Scientist: A phenylalanine sits amid a row of aromatic side chains on a helix of our target, FAM136A from commelinids.

The target sequence is MDPSGAMEERVVTERIRRKLEEVNAAAQQQLAGVQDHVNFTMQQAYFKCAYECFDRRRNQEGINNCVENCSVPVLTANNLVENEMARFQERLNRSLMVCQDKFEAAKLQKMKTDATQELESCVNRSIDDSIRVLPHVVEQIKSSLKMN

The starting minibinder is SEEDRLRRAFERLARAFDEAAEAGSTDLWEVQQVLTPEEQGIFWAIIFASFHPHQQSEFVKRVRRHGLEQAAEALERLRQ

Predicted complex (target, then binder):
């Protein structure tokens, strides 16, 4: 293999890796308020609810069931966030798979250095599009959690 | 009794969250710091286990940064 071409592919691969990190950073930034709400505000309500379950009118089984029921809002919220972000990741992964297929097709047609540049361009577009969609995904999550 | 002990633990956890919120924080590290070892055990069994993996990783890093290596190792075992 041409050493110059192998070096170029390594540089492009590293730039793509850095670009993928932008998606992770954007997701963490956009989800910060949701994560604070679930991990603090909703948990605060959980422990207050659980404390009130220790009522003289309840036996041990009744207390256990009451405490378990107090966790439902937190568990539901965690599942909703996890599911929506999994769907987001799946959409991005499918978009990246299209980029890989185009790259492989370009290699079979013996296209030269343009195939690697087209791959990077395709990946950058997919990632940028996903980052632009993120606020809408997060807003849907907030709406489902009734955060305002 | 065991029931009274659990009741007091949940009450203390609720109060610790309230105190951190009154200080203007949503930082779970601040909640954890005011808890007894028994209360921390309940916190870890419930709250930490419900974190997303990234949040678990960041919390363990903070615990280690404060010199609590044995606690960090215990938390890492909970992740497995």
């Amino acid at each position: 293999m041409d050493p110059s071409g192998a070096m170029e592919e390594r540089v492009v691969t590293e730039r793509i890796r850095r670009k993928l990190e932008e998606v992770n950073a954007a997701a963490q930034q956009q989800l910060a308020g949701v994560q604070d709400h679930v991990n603090f505000t909703m948990q605060q309500a959980y422990f207050k609810c659980a404390y009130e379950c220790f009522d003289r009118r309840r036996n041990q089984e009744g207390i256990n069931n009451c405490v378990e029921n107090c966790s439902v809002p937190v568990l539901t919220a965690n599942n909703l966030v996890e599911n929506e972000m999994a769907r987001f990741q799946e959409r991005l992964n499918r978009s990246l798979m299209v980029c890989q297929d185009k790259f492989e097709a370009a290699k079979l047609q013996k296209m030269k250095t343009d195939a690697t540049q087209e791959l990077e361009s395709c990946v950058n577009r997919s990632i940028d599009d996903s980052i632009r969609v993120l606020p809408h995904v997060v807003e849907q999550i907030k709406s489902s959690l009734k955060m305002n | 009794s065991e029931e009274d002990r659990l009741r007091r633990a949940f009450e203390r956890l609720a109060r610790a969250f309230d105190e951190a919120a009154e200080a203007g924080s949503t930082d779970l590290w601040e909640v954890q710091q005011v808890l007894t070892p028994e209360e921390q055990g309940i916190f870890w069994a419930i709250i930490f286990a419900s974190f997303h993996p990234h949040q678990q990783s960041e919390f363990v890093k903070r615990v280690r940064r404060h010199g609590l290596e044995q606690a960090a190792e215990a938390l890492e075992r909970l992740r497995q």

How does the binder meet that ring?

Colleague: That is target F47, touched by binder helices 1 and 3. Every structure and outcome here comes from computation, with no laboratory measurement behind it.

Scientist: What does S25A do, in the loop after binder helix 1?

Colleague: It is expected to enhance affinity and becomes the running best. Both side chains only graze target F40, so the local contact doesn't explain the gain. Elsewhere, the binder adds packing on target Q43, Y46 and F47 while losing some on F40 and E82.

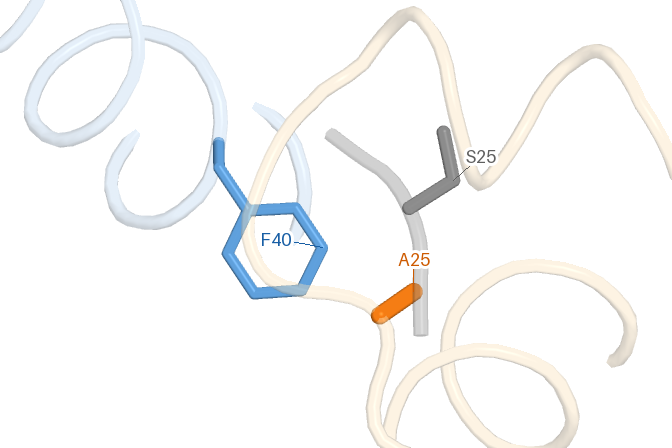
S25A beside target F40, with the old side chain gray, the new one orange and target residues blue. Only one of the repeated predictions is pictured each time, with dashes for its possible hydrogen bonds; the discussion ignores those that don't recur across predictions.

Scientist: And D18K, in helix 1?

Colleague: Predicted affinity falls sharply. The aspartate hydrogen-bonds to target Q44 and forms a salt bridge with target K48. Lysine loses both, and probably brings an unwelcome positive charge near K48.

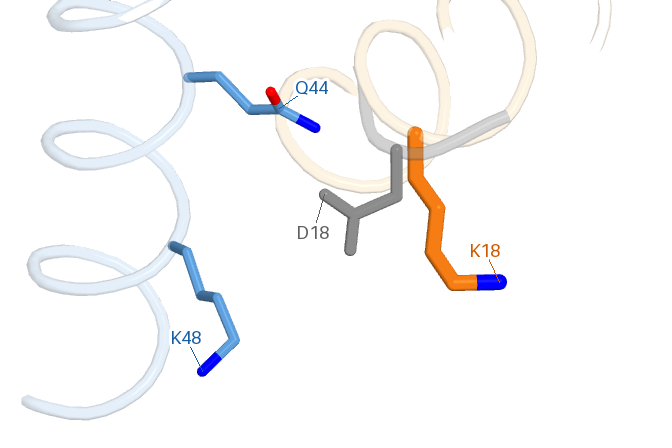
D18K with target Q44 and K48.

Scientist: Back in the loop, what about T26M?

Colleague: It is expected to reduce affinity greatly. Threonine merely brushes target D36, H37 and F40, yet the mutant cannot be placed reliably on the target.

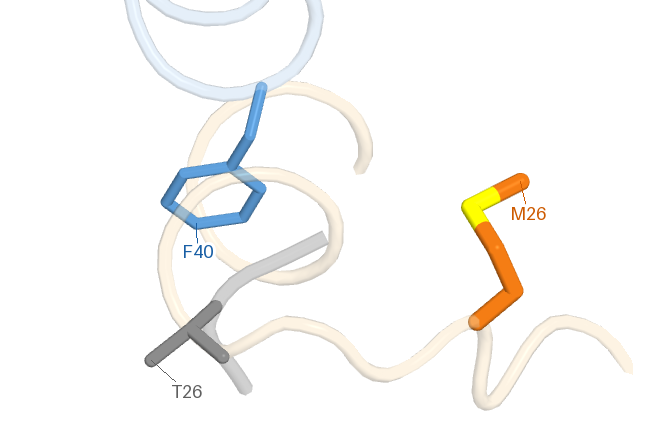
T26M overlaid on the earlier design's pose, near target F40.

Scientist: How does an aromatic ring fare there, with T26F?

Colleague: A large loss is predicted again, with no dependable binding arrangement. The ring may be too bulky for this loop position.

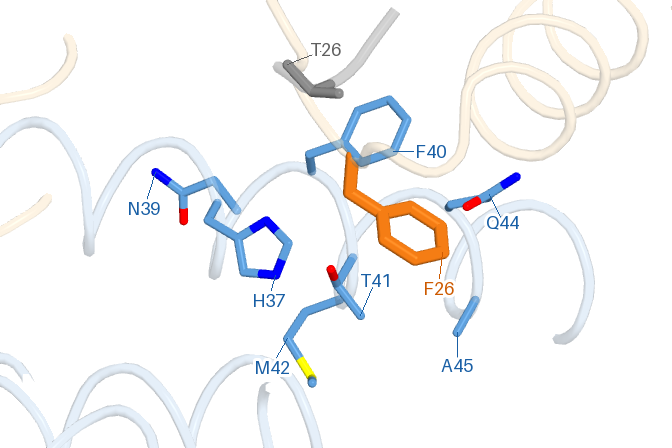
T26F overlaid on the earlier design's pose, with target residues including H37, F40 and Q44.

Scientist: What happens with I46M, in helix 3?

Colleague: This edit is expected to reduce affinity. Isoleucine rests against target Y46 and F47, while methionine keeps only F47. The branched shape may fit the pair of rings better. Binder R62 also loses its salt bridge to target D36.

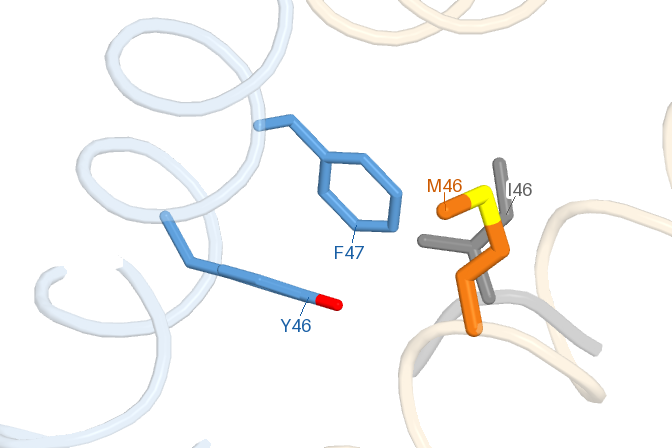
I46M with target Y46 and F47.

Scientist: And R62W, in helix 4?

Colleague: Modelled affinity drops steeply. Arginine lies against target Q35 and pairs with target D36. Tryptophan cannot supply that charge, which may be why the mutant's position is uncertain.

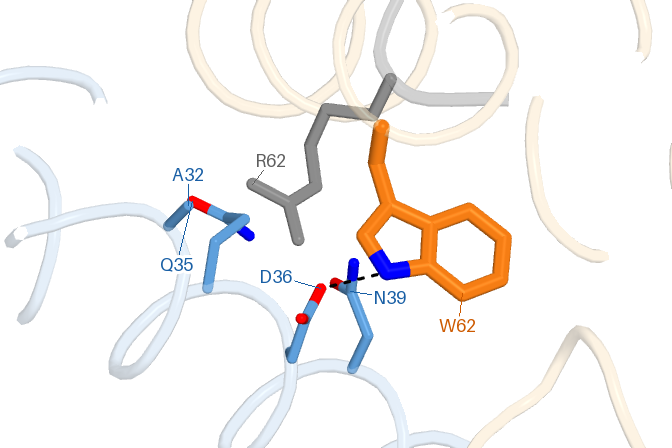
R62W with target A32, Q35, D36 and N39.

Scientist: What does the polar loop edit T26N do?

Colleague: It too is expected to reduce affinity greatly, and it gives no trustworthy complex. Threonine's light contacts don't explain this sensitivity. Methionine, phenylalanine and asparagine all lack its compact, beta-branched shape, which the loop may need.

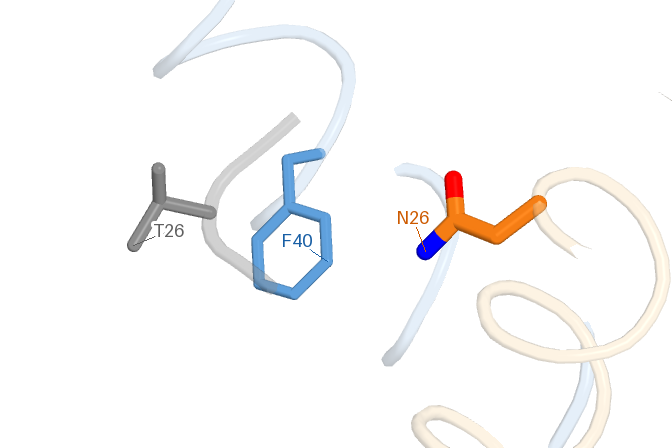
T26N overlaid on the earlier design's pose, near target F40.

Scientist: How about I47R, in helix 3?

Colleague: Much weaker binding is predicted. Isoleucine sits against target Q43 and F47, whereas the mutant has no convincing placement. Burying a charge beside that ring is probably costly.

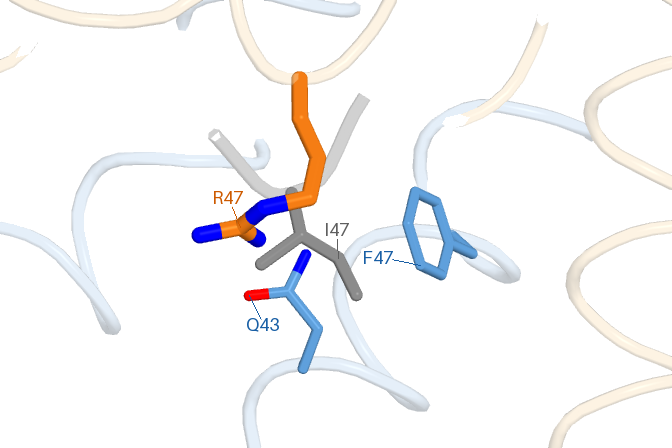
I47R with target Q43 and F47.

Scientist: What comes of E3I, near the start of helix 1?

Colleague: It is expected to enhance affinity, and joins S25A in the running best. The side chain keeps target F54 and trades target I63 for Q60. A hydrophobic group plausibly suits the ring better than a carboxylate. Contacts shift elsewhere too, including a new backbone hydrogen bond from binder S50 to target N78.

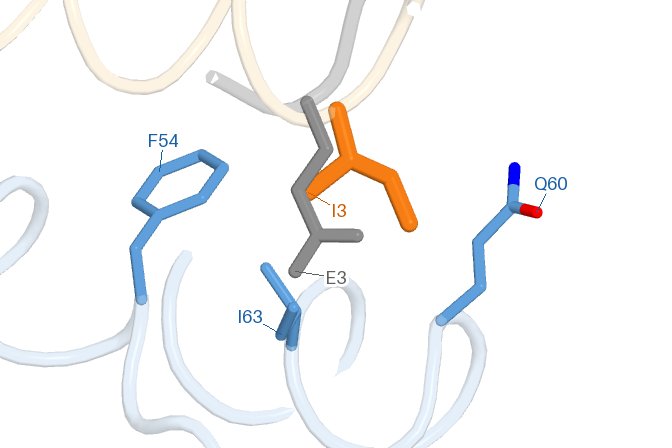
E3I with target F54, Q60 and I63.

Scientist: And H52P, in the loop after helix 3?

Colleague: The prediction is a large reduction in affinity. Histidine touches target E82, while proline meets target L75, N78 and N79. Nearby, binder S50 loses a hydrogen bond to N78, suggesting that proline's rigid backbone disturbs the loop.

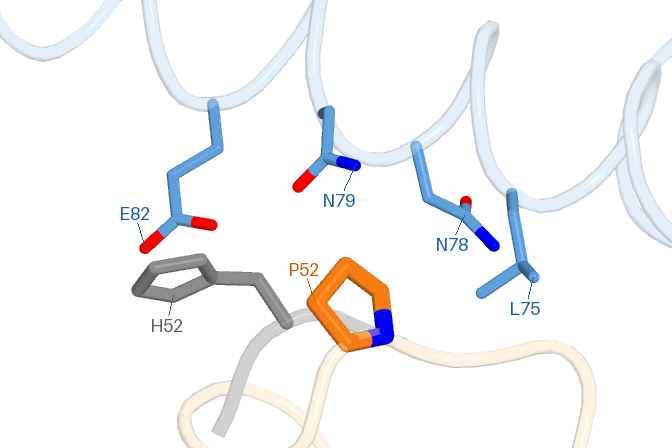
H52P with target L75, N78, N79 and E82.

Scientist: What about E11M, in helix 1?

Colleague: It is expected to reduce affinity sharply. Both side chains lie against target Y51. Binder R62 loses a hydrogen bond to target Q35, but the contacts hardly explain so large an effect.

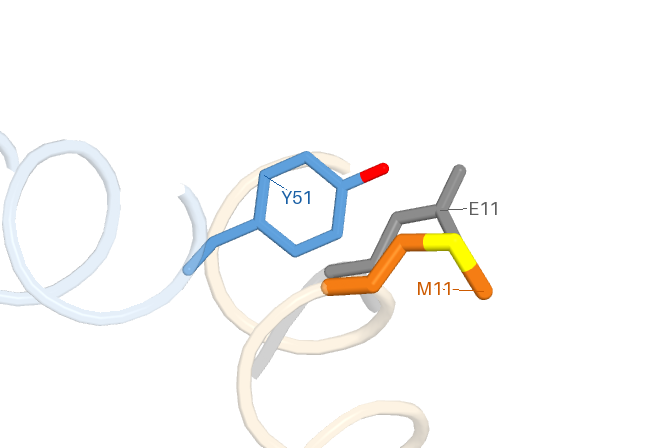
E11M with target Y51.

Scientist: How does S50E fare, at the end of helix 3?

Colleague: Computed affinity goes down. Glutamate keeps the hydrogen bond to target Q43 and the backbone bond to target N78, and reaches target V74 and L75. That added packing apparently doesn't repay the loss of serine's side-chain bond to N78.

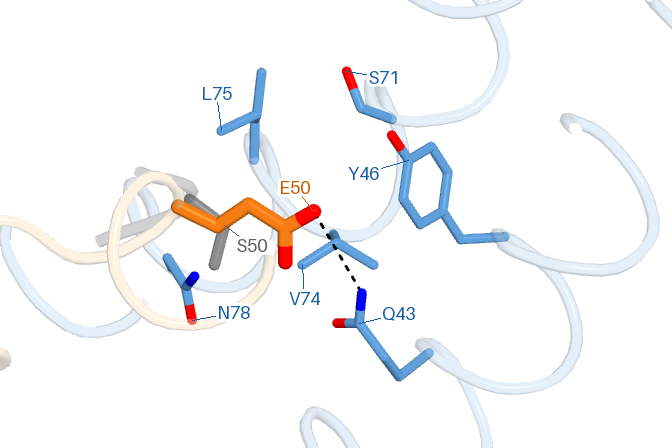
S50E with target residues including Q43, V74, L75 and N78.

Scientist: And F10N, in helix 1?

Colleague: A steep loss of affinity is expected. Phenylalanine nestles among target Y46, F47, A50, Y51 and F54. With asparagine no reliable complex emerges, presumably because a small polar group cannot cover this hydrophobic patch.

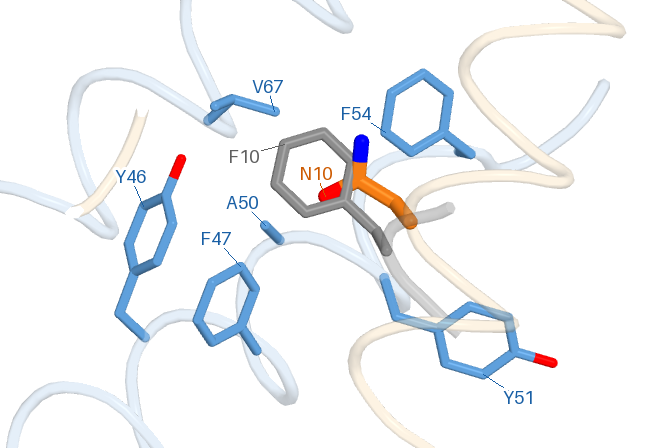
F10N with target Y46, F47, A50, Y51, F54 and V67.

Scientist: What does F51M do, in the loop after helix 3?

Colleague: It is expected to enhance affinity greatly, and is carried into the running best. Phenylalanine presses on target N39 and N78, which methionine only skims. A flexible chain may let the binder settle better on this polar surface. Binder H52 gains a hydrogen bond to target N79, though binder H54 loses one to target E82 and binder D27 approaches the like-charged target D36.

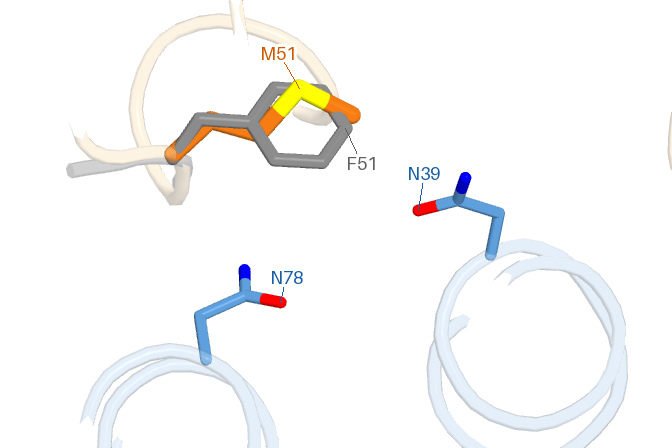
F51M with target N39 and N78.

Scientist: What about R7A, in helix 1?

Colleague: Predicted affinity is essentially unchanged, so the running best keeps arginine. Alanine holds on to target F54 but gives up target Y51, suggesting that arginine's contact with that tyrosine adds little.

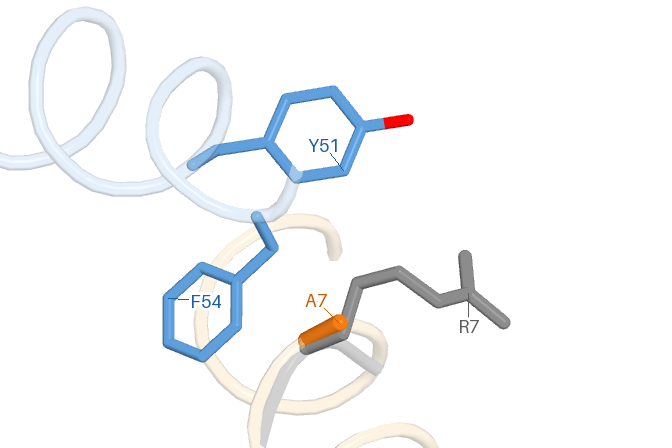
R7A with target Y51 and F54.

Scientist: And L28Q, in helix 2?

Colleague: This edit is expected to reduce affinity greatly. Glutamine keeps leucine's contact with target N39 and adds a hydrogen bond to target Q43. However, binder S50 and H52 lose hydrogen bonds to target N78 and N79, which may outweigh the new one.

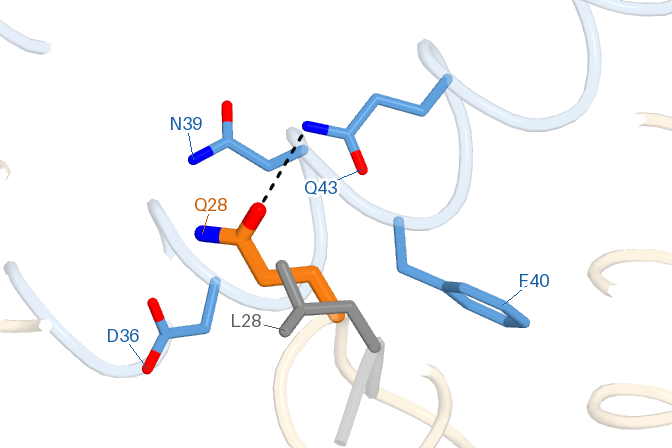
L28Q with target D36, N39, F40 and Q43.

Scientist: How does E11T do, in helix 1?

Colleague: Weaker binding is predicted. Threonine still touches target Y51, though binder R7 no longer does. Since methionine also keeps that contact and fares poorly, glutamate's charge may matter, perhaps by steadying its own helix.

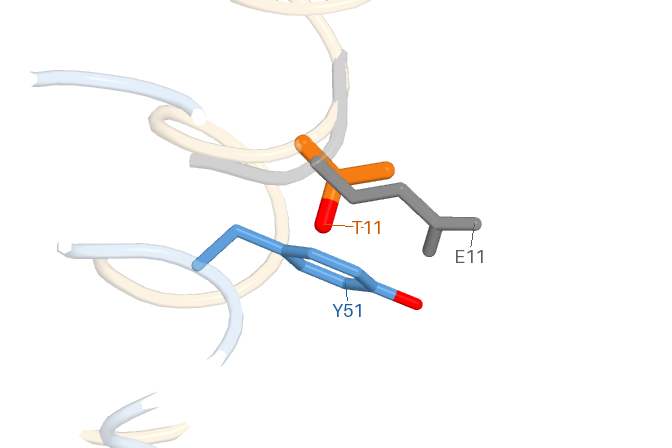
E11T with target Y51.

Scientist: And F17L, further along that helix?

Colleague: Modelled affinity falls a long way. Phenylalanine spans target F40, Q43, Q44 and F47, and leucine keeps all but Q43. The broad, flat ring seems to offer something that hydrophobicity alone does not.

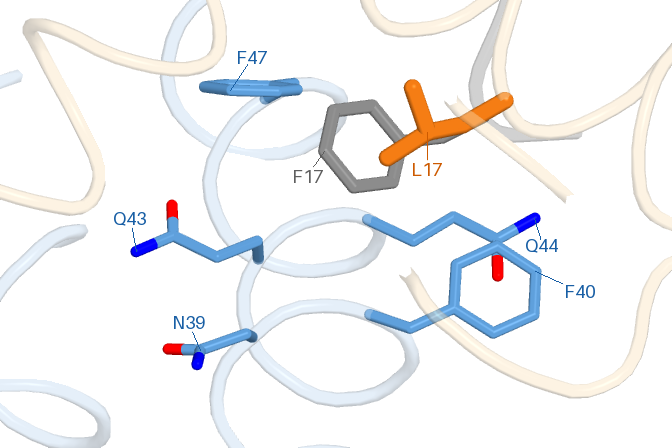
F17L with target N39, F40, Q43, Q44 and F47.

Scientist: What happens with L28Y, in helix 2?

Colleague: It is expected to reduce affinity. Leucine touches target N39, while tyrosine also hydrogen-bonds to it and reaches target D36 and F40. Elsewhere, binder Q55 loses packing on target N78, and binder E58 its bond to target N24. As with glutamine, new local contacts appear to cost others.

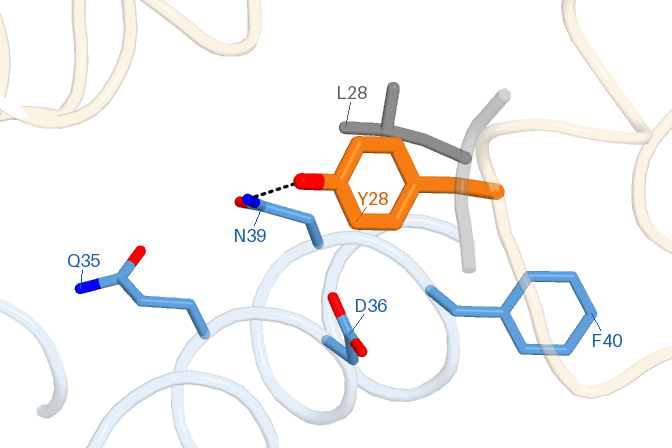
L28Y with target Q35, D36, N39 and F40.

Scientist: Which design is best overall?

Colleague: The one carrying S25A, E3I and F51M. Its interface is modelled with confidence, and its predicted affinity is far above that of the start.

Its sequence is SEIDRLRRAFERLARAFDEAAEAGATDLWEVQQVLTPEEQGIFWAIIFASMHPHQQSEFVKRVRRHGLEQAAEALERLRQ

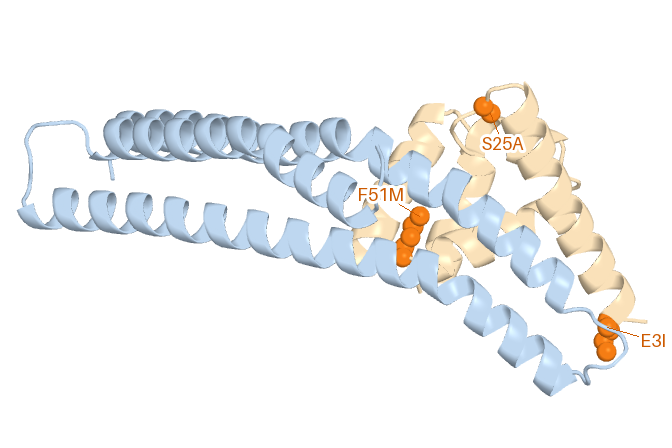
The final complex, with the target pale blue, the binder pale orange and the side chains changed by E3I, S25A and F51M as orange spheres.

Scientist: So what does this target want from a binder?

Colleague: The predictions favor hydrophobic cover for target F40, Y46, F47, Y51 and F54. On the binder, that means aromatic rings at F10 and F17 and branched side chains at I3, I46 and I47. Around that core they favor matched polar partners: binder D18 for target Q44 and K48, binder R62 for target D36, and the small binder S50 for target N78. Elsewhere on the binder, they prefer acidic E11, small A25, compact T26, aliphatic L28 and flexible M51.

They argue against reversing the charge at binder position 18, putting arginine at 47 or proline at 52, and enlarging 26. Extra contacts are no guarantee either, since the edits at binder positions 28 and 50 add some and still lower predicted affinity.